# Substitutions in a nanobody against a YgiT-type zinc finger protein

The target was a YgiT-type zinc finger domain-containing protein from a marine sediment metagenome.

Target sequence: MSQNKYCPICDSQELQIVTIAETFTNRAGEEIKMDNYEYTLCSECDLEFVTAKQARHNEEEYAKGSPR

The binder was a 125-residue nanobody, numbered sequentially rather than by an antibody scheme.

Starting design: EVQLVESGGGLVQPGGSLRLSCAASGVTHYLYTMGWFRQAPGKGREFVATHLIDLLIGRTNYADSVKGRFTISRDNAGNSVYLQMNSLRAEDTAVYYCLFLDTSRDGDFFILVYWGQGTQVTVSS

Modelled complex:
Amino acid sequence: MSQNKYCPICDSQELQIVTIAETFTNRAGEEIKMDNYEYTLCSECDLEFVTAKQARHNEEEYAKGSPR
Amino acid sequence: EVQLVESGGGLVQPGGSLRLSCAASGVTHYLYTMGWFRQAPGKGREFVATHLIDLLIGRTNYADSVKGRFTISRDNAGNSVYLQMNSLRAEDTAVYYCLFLDTSRDGDFFILVYWGQGTQVTVSS
């Protein structure tokens, strides 16, 4: 396993970790705000994507907002 | 395997509109980025728009040159994306390629990149 160090499209190392607030709907139909959703931006070609580590982080944070 | 089919290109006058479609098949999970890059003759591929698709959110991003004129959207099933292109200019002339960017959870460490065949957009008087 290795961290993504390069943009998958343009091979740039100009990757930024971005943390944002997002709203999602849980299984009960309630809107839950998550203040720490994380994704990656390549500042060279503007691609936005989520790494596997970020996906696990986001899923864990989602579970905190939707305990049922 | 993911397969992409693009459609919607064509010839249009400046100021006109086109809508591009990209249908993805073989998609088996809920986290991916779809979008559009374009390539004008003699140039490299350039970013146009992306849609990050996640069970939690749907996030869009646009190149500065197309903001306010182009809109990326997806259908409710999430396996097709569309690019609505309004107020087209000669500078928008290019082959438009659909991108599918899949975060593989098997092995826990890499991203798979898929490109469509391209659809020609020509903006000319």

The target's site comprised a loop bearing P8 and I9, strands including Y37, Y39 and D46 to F49, and the stretch from V50 into a helix carrying E59 and Y62. All structures and binding outcomes here were computed, not measured.

## 1. G107D

Binder G107, in CDR3, had no steady target contact. With G107D introduced, predicted binding stayed about the same. The aspartate also found no partner, which probably explained the indifference.

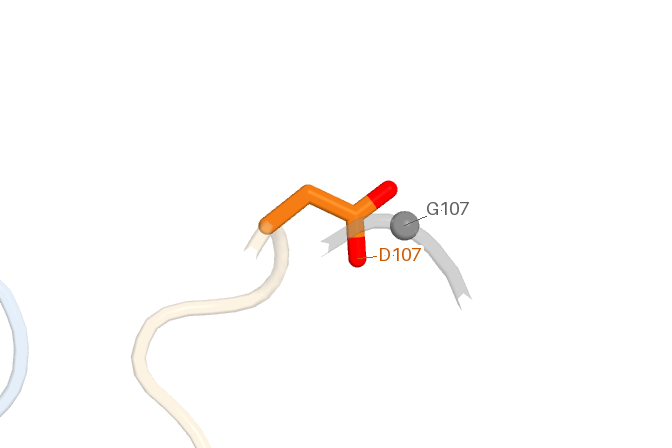
G107D, with the old side chain gray and the new orange; target residues, blue elsewhere, were too distant to draw. Dashes in these pictures mark polar contacts in a single prediction; the description keeps to bonds found in a majority of the models.

## 2. L56F

Binder L56, in CDR2, lay against target Y62. Following L56F, the binder was predicted to bind about as tightly as the running best. The ring reached target F24, N58, E59 and Y62, so broader contact alone was evidently insufficient.

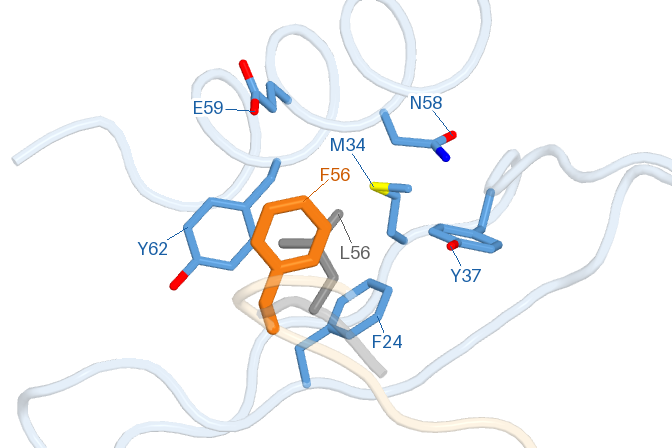
L56F with target F24, N58, E59 and Y62.

## 3. F109Y+F110R

In CDR3, F109 grazed target N4 and A52, while F110 had no lasting partner. The prediction marked this pair as probably neutral. Y109 rested on A52, and R110 met target Q3, hydrogen bonding through its backbone. These peripheral contacts apparently mattered little.

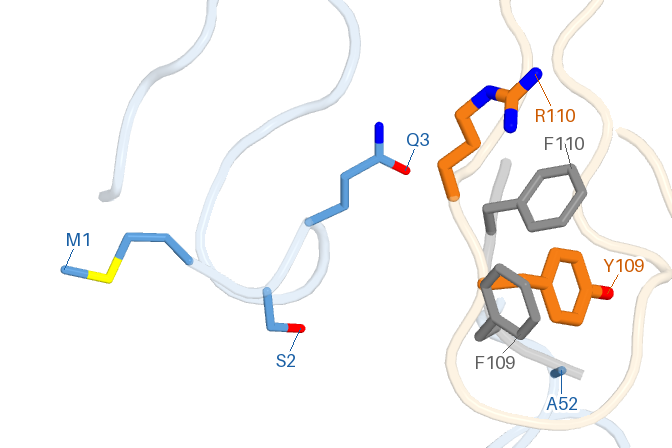
F109Y+F110R with target M1, S2, Q3 and A52.

## 4. L31R+L56V+F109M

L31, in CDR1, touched target V50, L56 touched Y62, and F109 brushed N4 and A52. For predicted binding, these substitutions were inconsequential. R31 formed a salt bridge with target E59, V56 retained Y62, and M109 made a backbone hydrogen bond to N4. Lost packing against target V50, Y37 and P8 may have offset the polar gains.

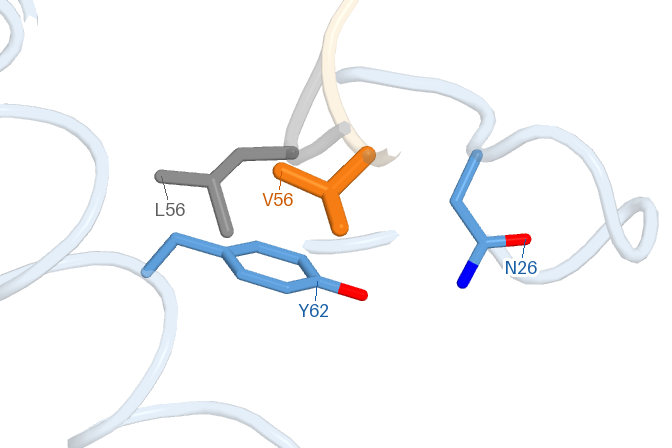
L56V with target N26 and Y62.

## 5. L56V+L101Q

L56 contacted target Y62, and L101, in CDR3, sat against P8 and L47. Introducing both substitutions brought a decline in predicted binding. V56 touched target T25 and Y62, while Q101 traded its hydrophobic contacts for a hydrogen bond to the V50 backbone. Since L56V had appeared in a neutral design, the likelier culprit was the polar amide in a nonpolar patch.

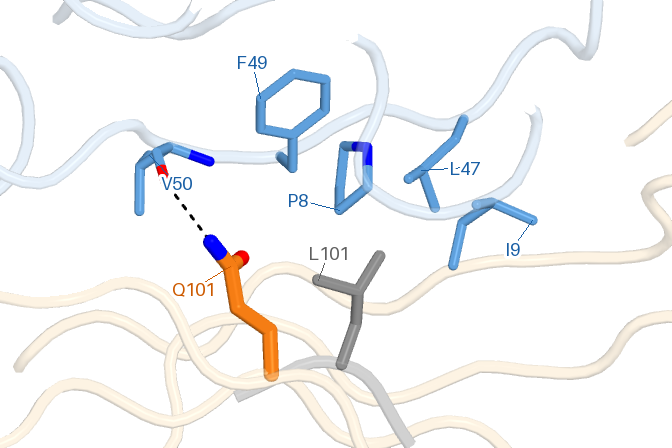
L101Q with target P8, I9, L47, F49 and V50.

## 6. L52F+T103F+V113W

L52, in CDR2, touched target V50. In CDR3, T103 contacted T51 and hydrogen bonded to the V50 backbone, while V113 covered P8 and I9. This variant's predicted recognition of the target was poorer than the running best's. No reliable pose emerged; three larger aromatics may have crowded the interface, but none could be blamed individually.

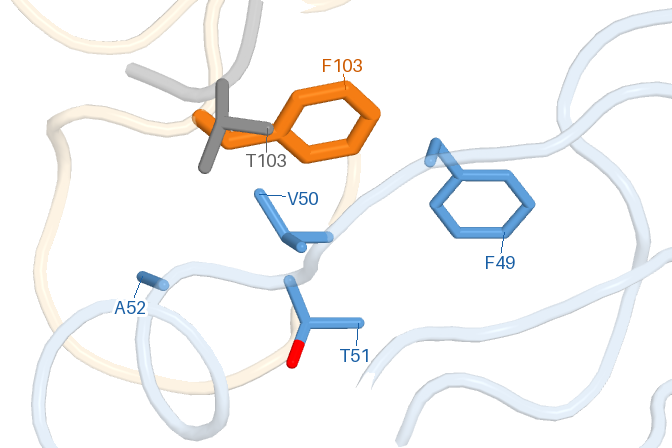
T103F with target F49, V50, T51 and A52.

## 7. L56R+I57V+L99F

L56 met target Y62, its neighbour I57 met Y37, and L99, in CDR3, met I9. With these substitutions, binding was expected to remain about the same. F99 added target L47 and V57 shifted to F24, but R56 approached the like-charged target R27. Gains and penalties possibly cancelled.

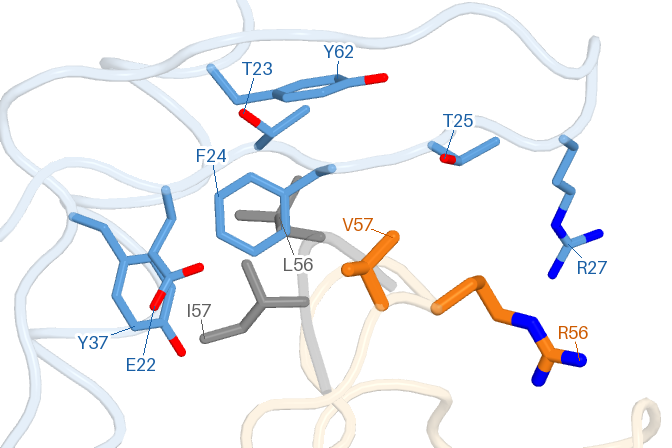
L56R+I57V with target F24, R27, Y37 and Y62.

## 8. T33S+D54L

T33, in CDR1, hydrogen bonded to the target's E48 backbone, and D54, in CDR2, to Y37. Following both substitutions, modelled binding was about as tight as before. S33 only skimmed target V50, while L54 nestled against Y37 and N58. Both hydrogen bonds disappeared, perhaps compensated by the leucine's packing.

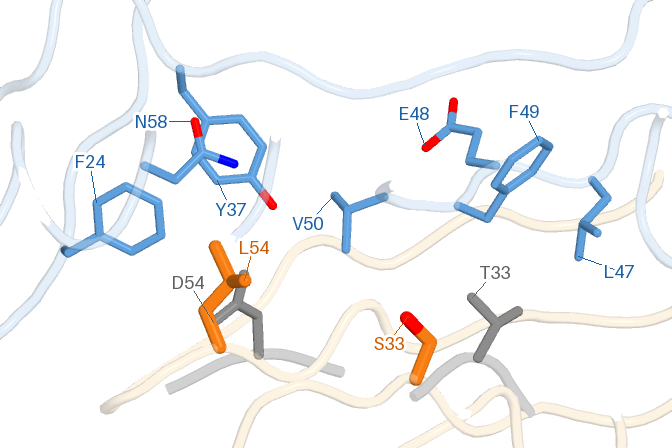
T33S+D54L with target Y37, E48, V50 and N58.

## 9. L31I+L56T

L31 leaned on target V50, and L56 on Y62. The prediction marked this as probably a better binder, and it became the running best. I31 kept V50 and added target A55, while T56 hydrogen bonded to the T25 backbone. Binder D54 and I57 now engaged Y62. A closer fit against the helix plausibly helped, though neither substitution was tested alone.

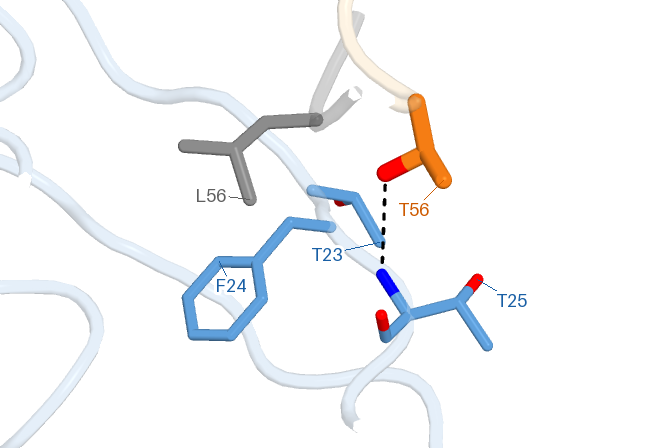
L56T with target T23, F24 and T25.

## 10. I31P+G107D+I111F

I31 touched target V50 and A55, G107 grazed target R56, and I111, in CDR3, contacted P8 and F49. For predicted binding, the combination was beneficial, and it was carried forward. The pose shifted: P31 spanned target V50, T51, A52 and A55, F111 retained P8 and F49, and D107 merely brushed K53. Compact proline and a broad aromatic ring may have suited these nonpolar surfaces, but the credit could not be divided.

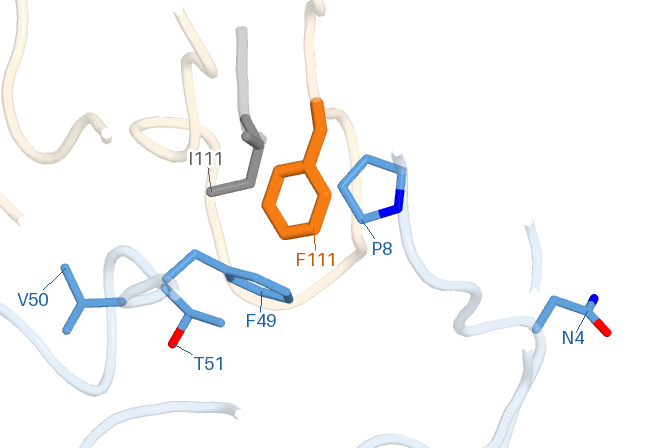
I111F with target N4, P8, F49, V50 and T51.

## 11. F109Q

F109 now rested on target K5. Introducing F109Q gave an improvement in predicted binding and a new running best. Q109 made a backbone hydrogen bond to target N4, and binder D54 gained contact with E59. Glutamine perhaps suited this polar edge, although M109 had made the same bond in a neutral design, so the bond alone did not explain the gain.

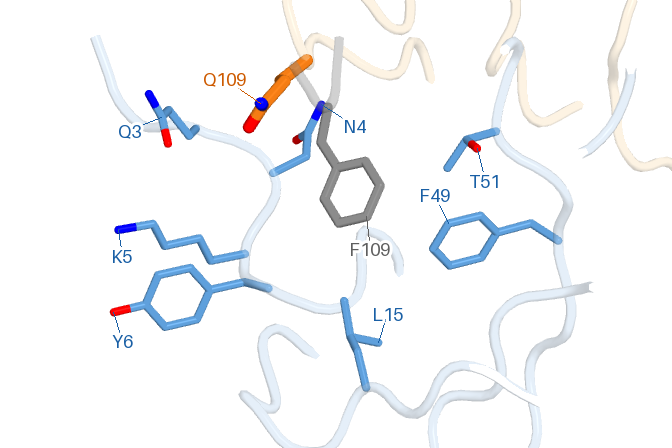
F109Q with target Q3, N4, K5 and Y6.

## 12. L52K+T103F+Q109T

L52 now sat against target Y39, E48 and F49. T103 touched F49 and hydrogen bonded to the V50 and A52 backbone, and Q109 bonded to N4. In this variant, predicted recognition was far poorer than in the running best. K52 gained a salt bridge to E48, but F103 lost both hydrogen bonds and T109 lost steady contact. Binder T33 also released the E48 backbone. Together, these losses probably outweighed the new charge pair.

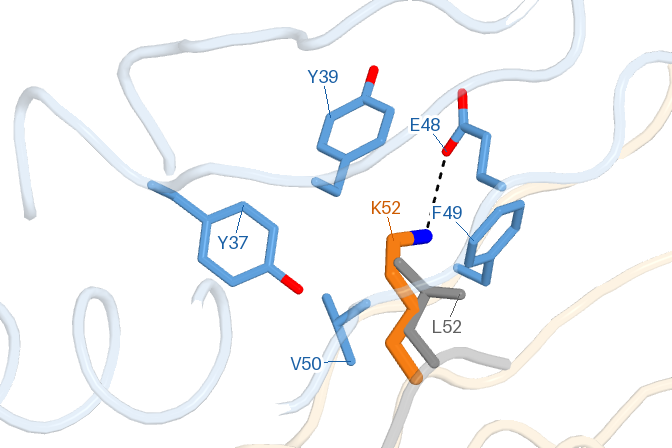
L52K with target Y37, Y39, E48, F49 and V50.

## 13. L52R

The running best's L52 contacted target Y39, E48 and F49. With L52R alone, binding was predicted to weaken greatly. Arginine formed a salt bridge with E48 and a hydrogen bond to target Y37, yet binder T33 lost its bond to E48, and D54 left A55 and E59. The long side chain apparently displaced its neighbours.

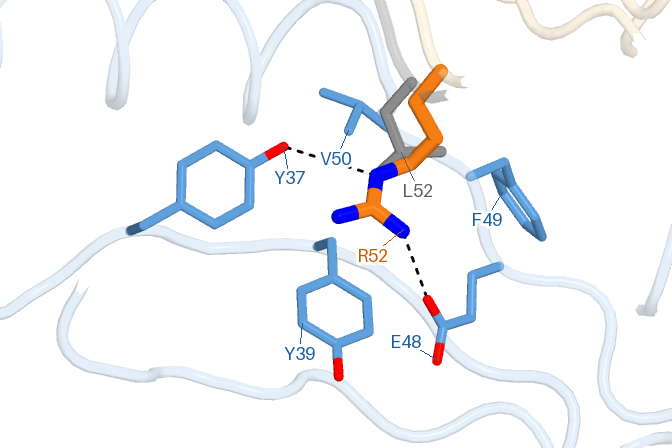
L52R with target Y37, Y39, E48, F49 and V50.

## 14. L52Y

This design replaced the same leucine, beside target Y39, E48 and F49, with an uncharged aromatic. Following L52Y, the binder was expected to bind far less tightly. Tyrosine touched target E48 and V50, and the same T33 and D54 contacts vanished. Excess size, more than charge, seemed the common problem at position 52.

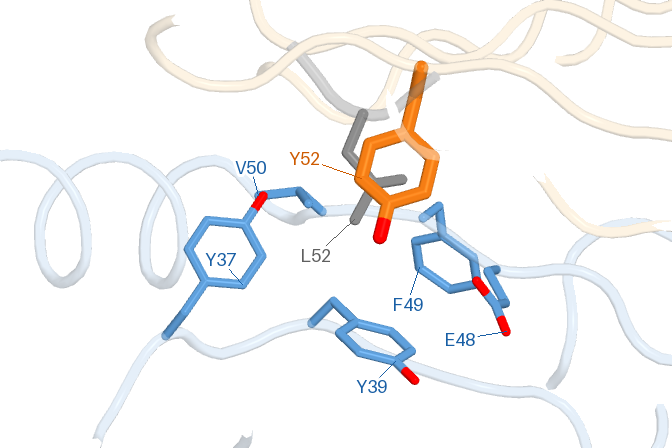
L52Y with target Y37, Y39, E48, F49 and V50.

## 15. G58N

Binder G58, in CDR2, lightly touched target F24 and Y37. The prediction marked G58N as probably a worse binder. Asparagine found no steady partner, while binder D54 lost A55 and E59, and framework F37 lost target L47. The loop may have needed glycine's small size or backbone freedom.

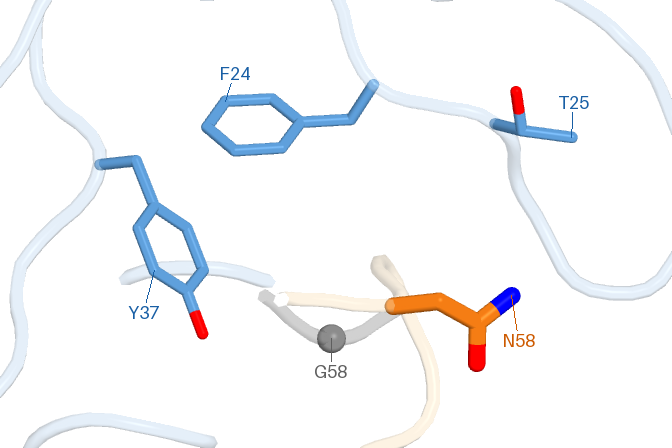
G58N with target F24, T25 and Y37.

## 16. T56H+R59H

T56 now hydrogen bonded to target E59. Binder R59, in CDR2, formed salt bridges with E22 and E48, lay against Y37 and hydrogen bonded to Y39. For predicted binding, this pair was very harmful. H56 moved to target F24 and Y62, while H59 hydrogen bonded to Y39 and E48 but formed neither salt bridge. Shorter and mostly uncharged, histidine probably could not replace arginine, though losing T56's bonds may also have contributed.

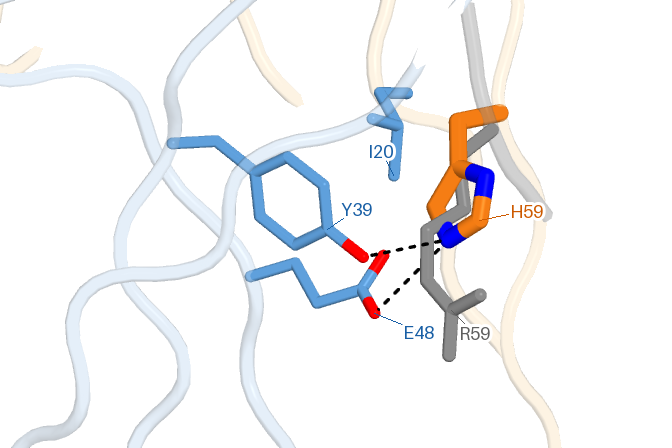
R59H with target I20, Y39 and E48.

## What the target favored

Design 11 was the best overall, carrying L31P+L56T+G107D+F109Q+I111F relative to the start. Its predicted binding was far better than the starting design's, and its modelled interface was confident.

Final design: EVQLVESGGGLVQPGGSLRLSCAASGVTHYPYTMGWFRQAPGKGREFVATHLIDLTIGRTNYADSVKGRFTISRDNAGNSVYLQMNSLRAEDTAVYYCLFLDTSRDDDQFFLVYWGQGTQVTVSS

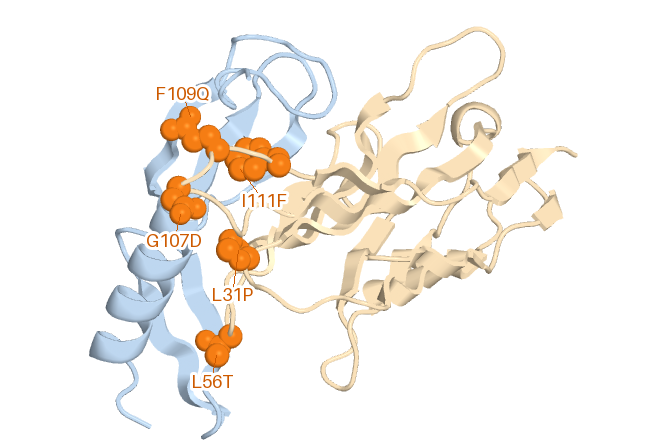
The final complex, with the target pale blue, the binder pale orange and substituted side chains as orange spheres.

The predictions favored hydrophobic coverage of target P8, I9, L47 and F49, supplied by binder F37, L99, L101, F111, V113 and W115. Compact P31 fitted against target V50, A52 and A55, while small polar T33 and T103 bonded to the backbone of target E48, V50 and A52.

In CDR2, they favored leucine at 52, glycine at 58 and arginine at 59, where it reached target E22 and E48. D54 bonded to target Y37 and N58, and T56 to E59, although both positions had tolerated other residues earlier. At the edge, glutamine was preferred to phenylalanine at 109.

The clearest thing to avoid was a larger residue at binder position 52, even one offering a salt bridge. The predictions also disfavored asparagine at 58 and, less certainly because substitutions were combined, glutamine at 101, phenylalanine at 103 and histidines at 56 and 59.